The target is the ribonuclease VapC: MTVAYLDSSAFAKLYLDEPGREAVEALVGETGRVAACAIAYAEVRGVLARYLHQGRLTEEEYEGANEAFEADWGTTNVVDLTPALLRLAGDLLRAHAELRAMDALHLAAALEVRMTEELRFLTFNLDLGQVAQALMPGAY

The starting design is a 63-residue minibinder: SAKEEFIRAARELMEVVRERGAKDKEALRMARELLDKYDALSAKDQDETYDLLSEVILFFAAN

Predicted structure:
């Protein structure tokens, strides 16, 4: 059974009227299951709060988006930040200088999920996407 | 020992993945068991076997 791993850039699309939302919705609808790294919670909450602060969401829109996100998070397969995950992320950063620390954590989490699930990986971060495609050619 | 059991399980999993691919039901079951074995190791044994775990994770992803 296939799971959709979403990094924060993809996950956040579900709550924003932006290009790419439909692609995320389609993948999630196809798999019916979502996985994400625990850091995605703070990152998605941060995106929504930033949009509110910038006036790109009204208070009502922000509260609705946040409520929808909380509901979706409650059914997400969340990958915890274990010592092994942190070390793998560090090794990925050593091997792929173009990645940022949070990208490496998302990639490490996806690699761990891939060991126990058929995985589709979705991100809108180009550097992360390129590295993920190289490491998991069947999953992108 | 638990460390030796982990090492043996890791090598066996890589052989199954090489022969049958990472989507094989047995490979996925073995992978879940391997992760459980790793989590149960002492901190010292985890440190000593991390490179092998990392190799398995990357090999699994590539197949």
């Amino acid at each position: 059974m296939t799971v959709a791993y979403l990094d924060s850039s993809a996950f956040a699309k579900l709550y924003l009227d932006e290009p790419g939302r439909e692609a995320v919705e389609a993948l999630v609808g196809e798999t019916g299951r979502v996985a994400a790294c625990a850091i995605a919670y703070a990152e998605v909450r941060g995106v929504l709060a930033r949009y509110l602060h910038q006036g790109r969401l009204t208070e009502e829109e922000y509260e609705g988006a946040n409520e929808a996100f909380e509901a979706d998070w409650g059914t997400t397969n969340v990958v915890d930040l274990t010592p092994a995950l942190l070390r793998l992320a560090g090794d990925l950063l050593r091997a792929h200088a173009e990645l940022r620390a949070m990208d490496a954590l998302h990639l490490a989490a996806a690699l761990e999920v891939r060991m126990t699930e058929e995985l589709r990986f979705l991100t809108f971060n180009l550097d992360l996407g390129q590295v993920a495609q190289a490491l998991m050619p069947g999953a992108y | 020992s638990a460390k030796e059991e982990f090492i043996r399980a890791a090598r066996e999993l890589m052989e199954v993945v090489r022969e049958r691919g990472a989507k094989d039901k047995e490979a996925l079951r073995m992978a879940r068991e391997l992760l459980d074995k790793y989590d149960a190791l002492s901190a010292k044994d985890q440190d000593e076997t991390y490179d092998l775990l990392s190799e398995v994770i990357l090999f699994f992803a590539a197949n």

The site on VapC is mostly helical. It offers nonpolar side chains, including Ala84, Leu88, Leu111 and Met115, alongside the charged Arg87, Asp91, Glu112 and Arg114, with Glu117 and Glu118 in an adjoining loop. Residues numbered above 63 always belong to the target, and all mutations are in the binder.

Every structure and binding outcome here is computed, not measured. Each mutant is compared with the baseline, the best design up to that point.

## A61M and A62S

Problem: If we swap in A61M and A62S, does the binder hold on any differently?

Solution: Yes, it is predicted to lose hold. Both alanines sit at the end of binder helix 3, grazing the target around Leu135. The mutant cannot be placed reliably, so contacts cannot tell us why it suffers.

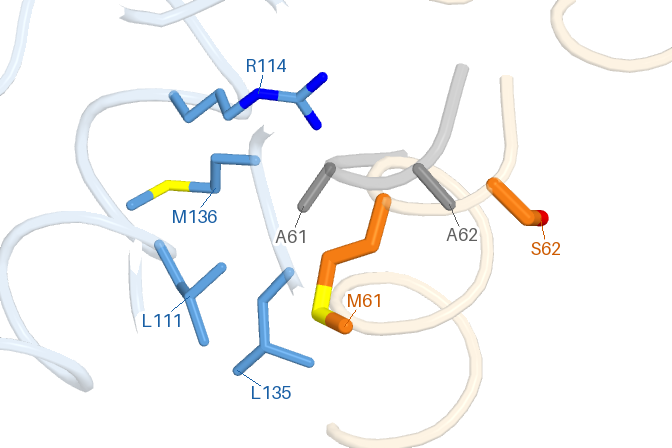
A61M and A62S near target Leu111, Arg114, Leu135 and Met136, with old side chains gray, new ones orange and target residues blue. In every panel, a dashed line is a polar contact in that particular model; the discussion ignores those that don't recur across predictions.

## Y50N

Problem: Should Y50N bind worse than the baseline?

Solution: Yes, predicted binding is worse. Tyr50, on binder helix 3, rests against target Arg87 and hydrogen-bonds to Asp91 and the Leu88 backbone. Asparagine is probably too short to do all this, though the mutant's placement is uncertain.

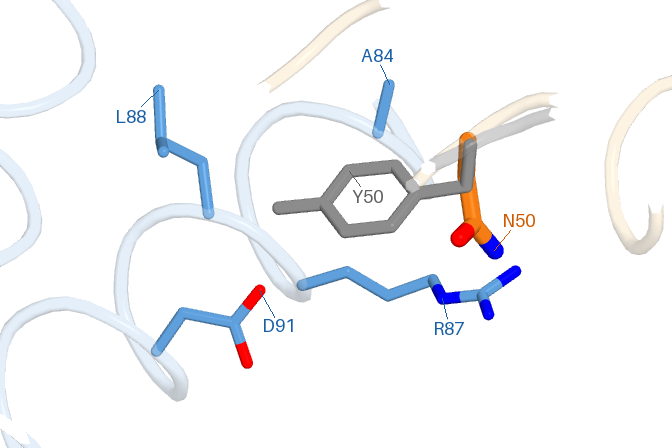
Y50N laid onto the baseline's pose, beside target Ala84, Arg87, Leu88 and Asp91.

## A31G

Problem: Does A31G lose affinity for the target?

Solution: No, it gains a great deal of predicted affinity and becomes the baseline. Ala31, on binder helix 2, presses against target Met115, whereas glycine only brushes Met115 and Thr116. Binder Leu35 also picks up target Glu112. Removing the methyl group may let the helix settle better, but the contacts hardly explain so large a gain.

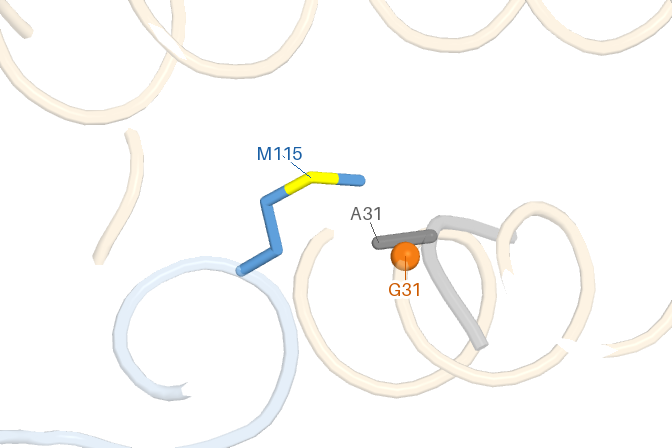
A31G beside target Met115.

## S54K

Problem: Does swapping in S54K change the binder's grip?

Solution: Yes, the modelled grip improves, and S54K joins the baseline. Ser54, on binder helix 3, scarcely reaches target Leu88 and Asp91. Lysine lies against both and forms a salt bridge with Asp91, so its length and charge probably both help. Binder Arg32 also gains a hydrogen bond to target Thr116.

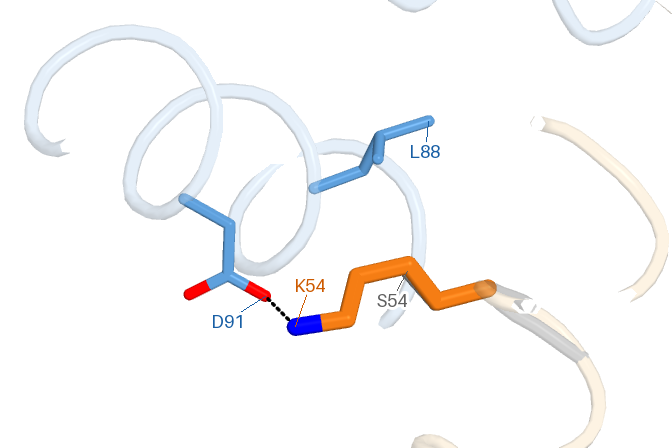
S54K with target Leu88 and Asp91.

## Y50E

Problem: Should we expect Y50E to bind worse than the baseline?

Solution: Yes, far worse in the prediction. Glutamate forms a salt bridge with target Arg87 but gives up tyrosine's hydrogen bonds and its contact with Leu88. Binder Asp47 loses its own bridge to Arg87, so the new charge pair seems merely to replace an old one.

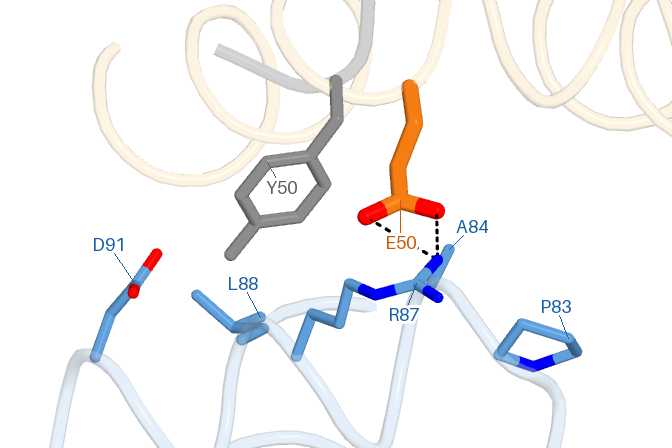
Y50E among target Ala84, Arg87, Leu88 and Asp91.

## K25Y and Y50K

Problem: Do K25Y and Y50K together cost affinity?

Solution: Yes, computed affinity falls sharply. Binder position 25 has no lasting target contact in either form. Lys50 trades tyrosine's packing and hydrogen bonds for a positive charge near target Arg87, and binder Asp47 loses its salt bridge. Y50K is the likelier cause, though it is not tested alone.

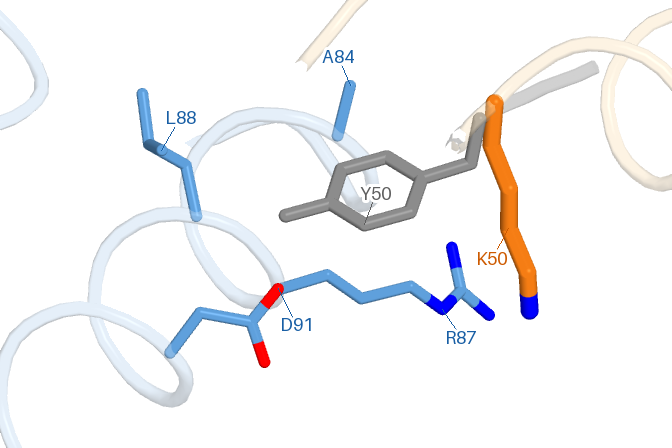
Y50K near target Ala84, Arg87, Leu88 and Asp91.

## R32Q

Problem: With R32Q, does the binder hold on any differently?

Solution: Not really; the prediction is about the same, and the baseline keeps Arg32. On binder helix 2, glutamine still touches target Thr116 but loses the hydrogen bond to it and the salt bridge to Glu117. Those polar links apparently add little, perhaps because water competes for them.

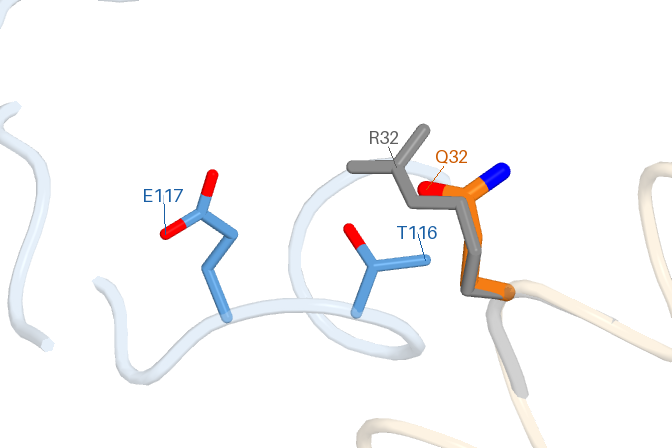
R32Q beside target Thr116 and Glu117.

## K23R

Problem: Should K23R bind less well than the baseline?

Solution: No, it is expected to bind about equally, and Lys23 stays. In this binder loop, either residue leans on target Glu118. Arginine adds a hydrogen bond to the Gly138 backbone but brings its charge close to Arg114, and the effects may cancel.

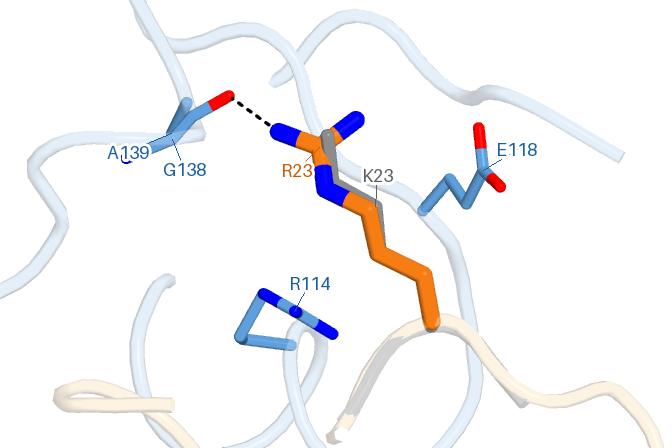
K23R with target Arg114, Glu118 and Gly138.

## K23D and F60M

Problem: Does the mutant carrying K23D and F60M lose affinity?

Solution: No, predicted affinity rises, and both mutations enter the baseline. Binder Asp23 forms a salt bridge with target Arg114, despite lying near the negative Glu118. On helix 3, Met60 meets target Met115 as phenylalanine did. Binder Val56 also reaches Met115, while Leu35 slips off Glu112 and Tyr50 stops packing against Leu88. The bridge is a plausible reason for the gain, but neither mutation is tested alone.

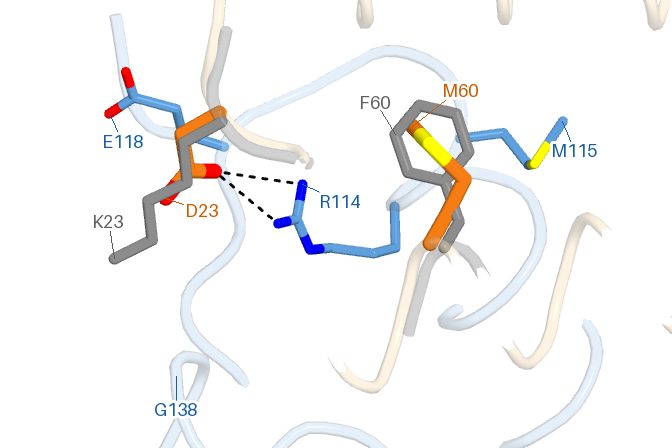
K23D and F60M with target Arg114, Met115 and Glu118.

## L13F and L35F

Problem: If we swap in L13F and L35F, does the hold change?

Solution: Yes, the modelled hold weakens. On binder helix 1, Phe13 settles against target Met115, which leucine only skimmed. On helix 2, Phe35 extends its contacts from Met115 to Glu112 and Thr116, while binder Tyr38 leaves target Ala84. The added bulk may disturb the fit.

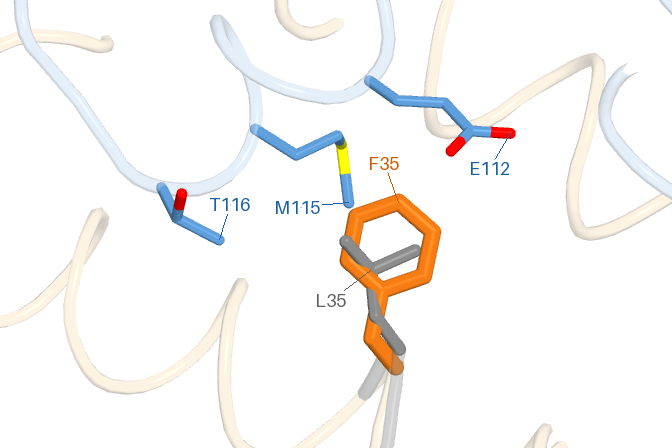
L35F against target Glu112, Met115 and Thr116.

## G31R and Y50V

Problem: Should G31R with Y50V bind worse than the baseline?

Solution: Yes, predicted binding is far worse, and no reliable bound arrangement emerges. Arginine could crowd the spot where binder Gly31 approaches target Met115 and Thr116, and valine cannot supply Tyr50's side-chain hydrogen bonds. Either or both could be responsible.

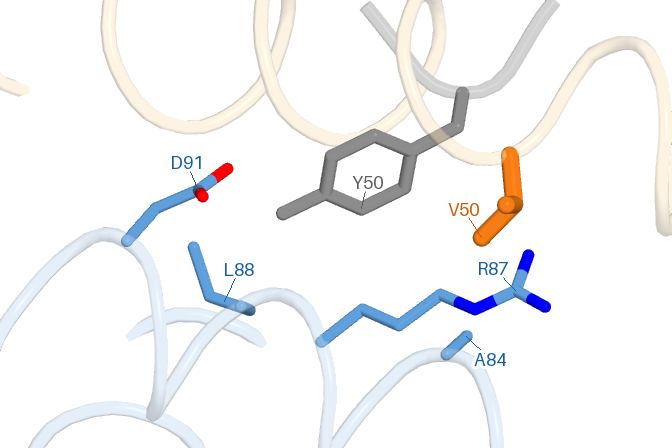
Y50V with target Ala84, Arg87, Leu88 and Asp91.

## L13F and L58M

Problem: Is affinity lost with L13F and L58M?

Solution: No, computed affinity is preserved, and the baseline stands. Binder Phe13 again meets target Met115. On helix 3, position 58 exchanges a faint touch on target Leu111 for packing against Leu135, with no evident benefit. Since L13F is tolerated here, L35F looks the likelier culprit in the earlier pairing.

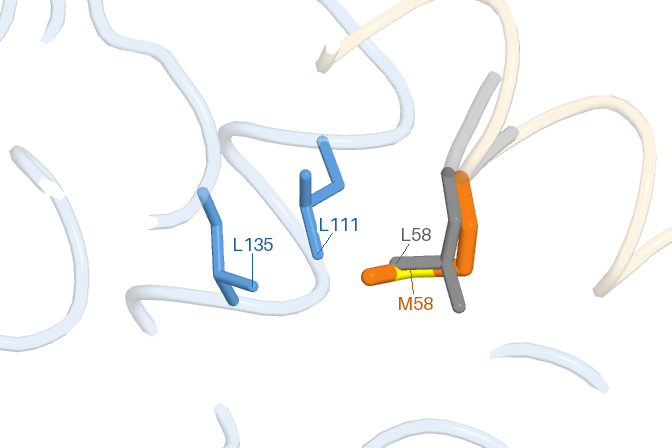
L58M with target Leu111 and Leu135.

## L28R

Problem: Does L28R alter the binder's grip?

Solution: Yes, the predicted grip loosens. Leu28, on binder helix 2, rests against target Thr116 and Glu117. Arginine keeps those contacts and hydrogen-bonds to the backbones of Arg114 and Glu117, but repulsion from the Arg114 side chain may outweigh these additions.

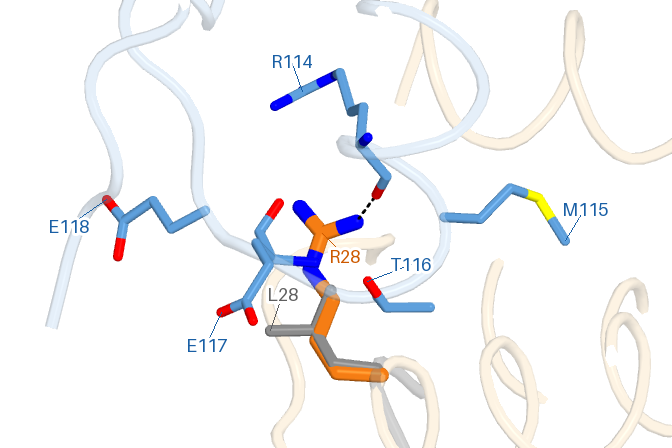
L28R near target Arg114, Thr116 and Glu117.

## M60V

Problem: Should M60V fall short of the baseline?

Solution: No, expected binding is about the same, and Met60 stays. The smaller valine still reaches target Met115, suggesting that this binder position accepts nonpolar side chains of different shapes.

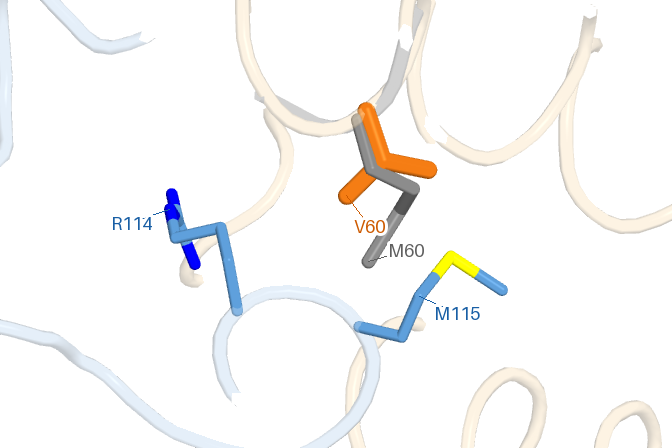
M60V beside target Arg114 and Met115.

## L35F and I57R

Problem: Does combining L35F with I57R cost affinity?

Solution: Yes, the predicted loss is large. Ile57, on binder helix 3, nestles against target Leu88, Leu111 and Met115. Arginine gains a salt bridge to Glu112 but loses Leu111, and its charge probably suits this greasy patch poorly. Binder Phe35 again spreads onto Glu112 and Thr116 and may share the blame.

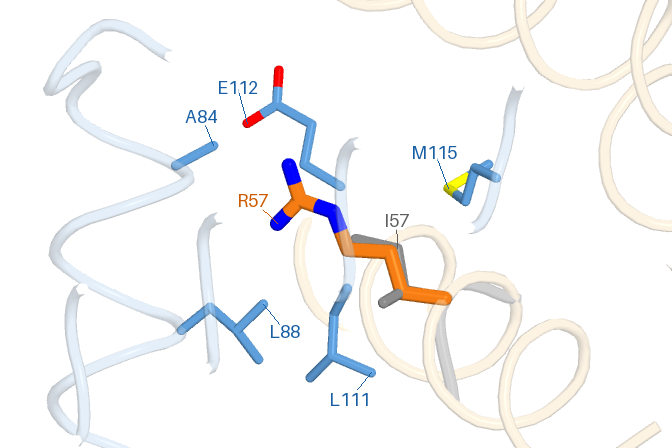
I57R among target Leu88, Leu111, Glu112 and Met115.

## Y50L and I57W

Problem: With Y50L and I57W, does the binder hold on any differently?

Solution: Yes, its computed hold is far weaker. Binder Leu50 touches target Ala84 and Arg87 but lacks tyrosine's hydrogen bonds, and binder Asp47 loses its salt bridge. The bulky Trp57 reaches target Ala84 instead of Leu111. Both mutations may contribute.

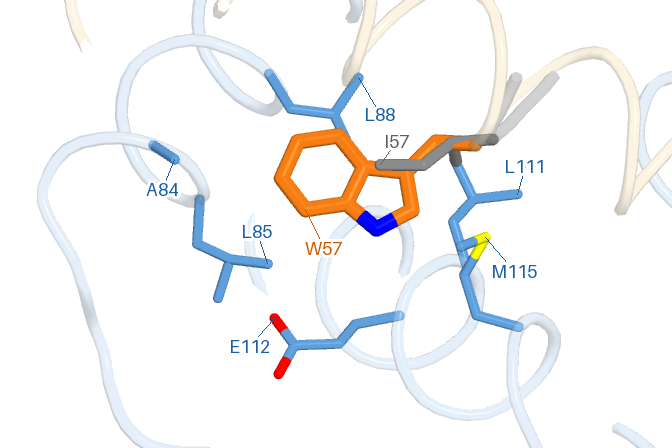
I57W among target Ala84, Leu88, Leu111 and Met115.

## D23Y and N63L

Problem: Should D23Y with N63L bind worse than the baseline?

Solution: Yes, it is predicted to bind worse. Binder Tyr23 lies against target Arg114 and Glu118 and hydrogen-bonds to the Gly138 backbone, but the salt bridge to Arg114 is gone. Binder residue 63 only grazes Arg114 either way. The missing bridge is a reasonable suspect, although the mutations are not separated and other contacts shift too.

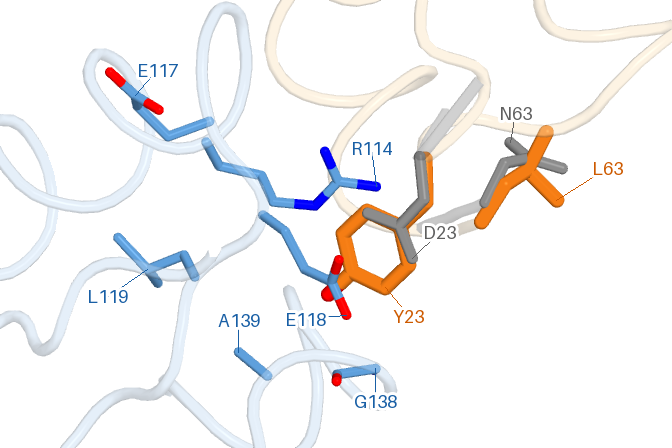
D23Y and N63L near target Arg114, Glu118 and Gly138.

## What VapC wants from a binder

The best design overall carries K23D, A31G, S54K and F60M: SAKEEFIRAARELMEVVRERGADDKEALRMGRELLDKYDALSAKDQDETYDLLKEVILFMAAN

Its interface is modelled with confidence, and it is predicted to bind far better than the start.

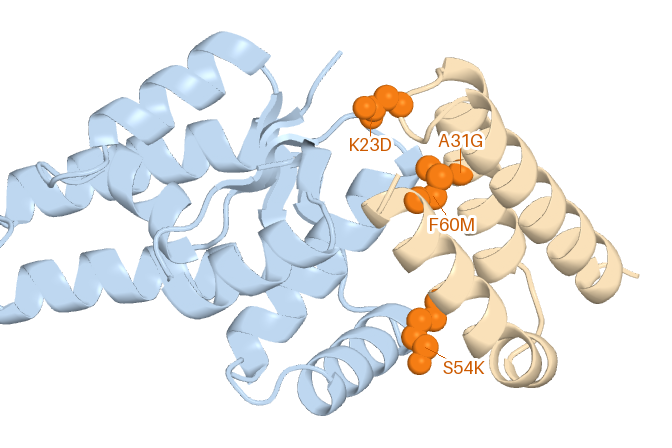
The final complex, with the target pale blue, the binder pale orange and side chains that differ from the start as orange spheres.

The predictions favor tyrosine at binder position 50, where it combines packing against target Arg87 with hydrogen bonds to Asp91 and the Leu88 backbone. Every mutant that replaces it fares worse. They also favor glycine over alanine at position 31, the mutation with the largest predicted gain.

Around target Met115 and its neighbors, the preferred binder surface is nonpolar and moderate in size: Leu28, Leu35, Val56, Ile57 and either methionine or valine at 60. Favored charges face an opposite partner, with binder Lys54 meeting target Asp91 and, on less direct evidence, binder Asp23 meeting Arg114 and binder Asp47 meeting Arg87. The salt bridge from binder Arg32 appears dispensable.

The predictions argue against arginine at binder position 28 and, from paired mutations only, against phenylalanine at 35, arginine or tryptophan at 57, and replacing the alanines at 61 and 62. A new salt bridge or broader contact is not enough by itself, since several mutants gain one and still lose predicted affinity.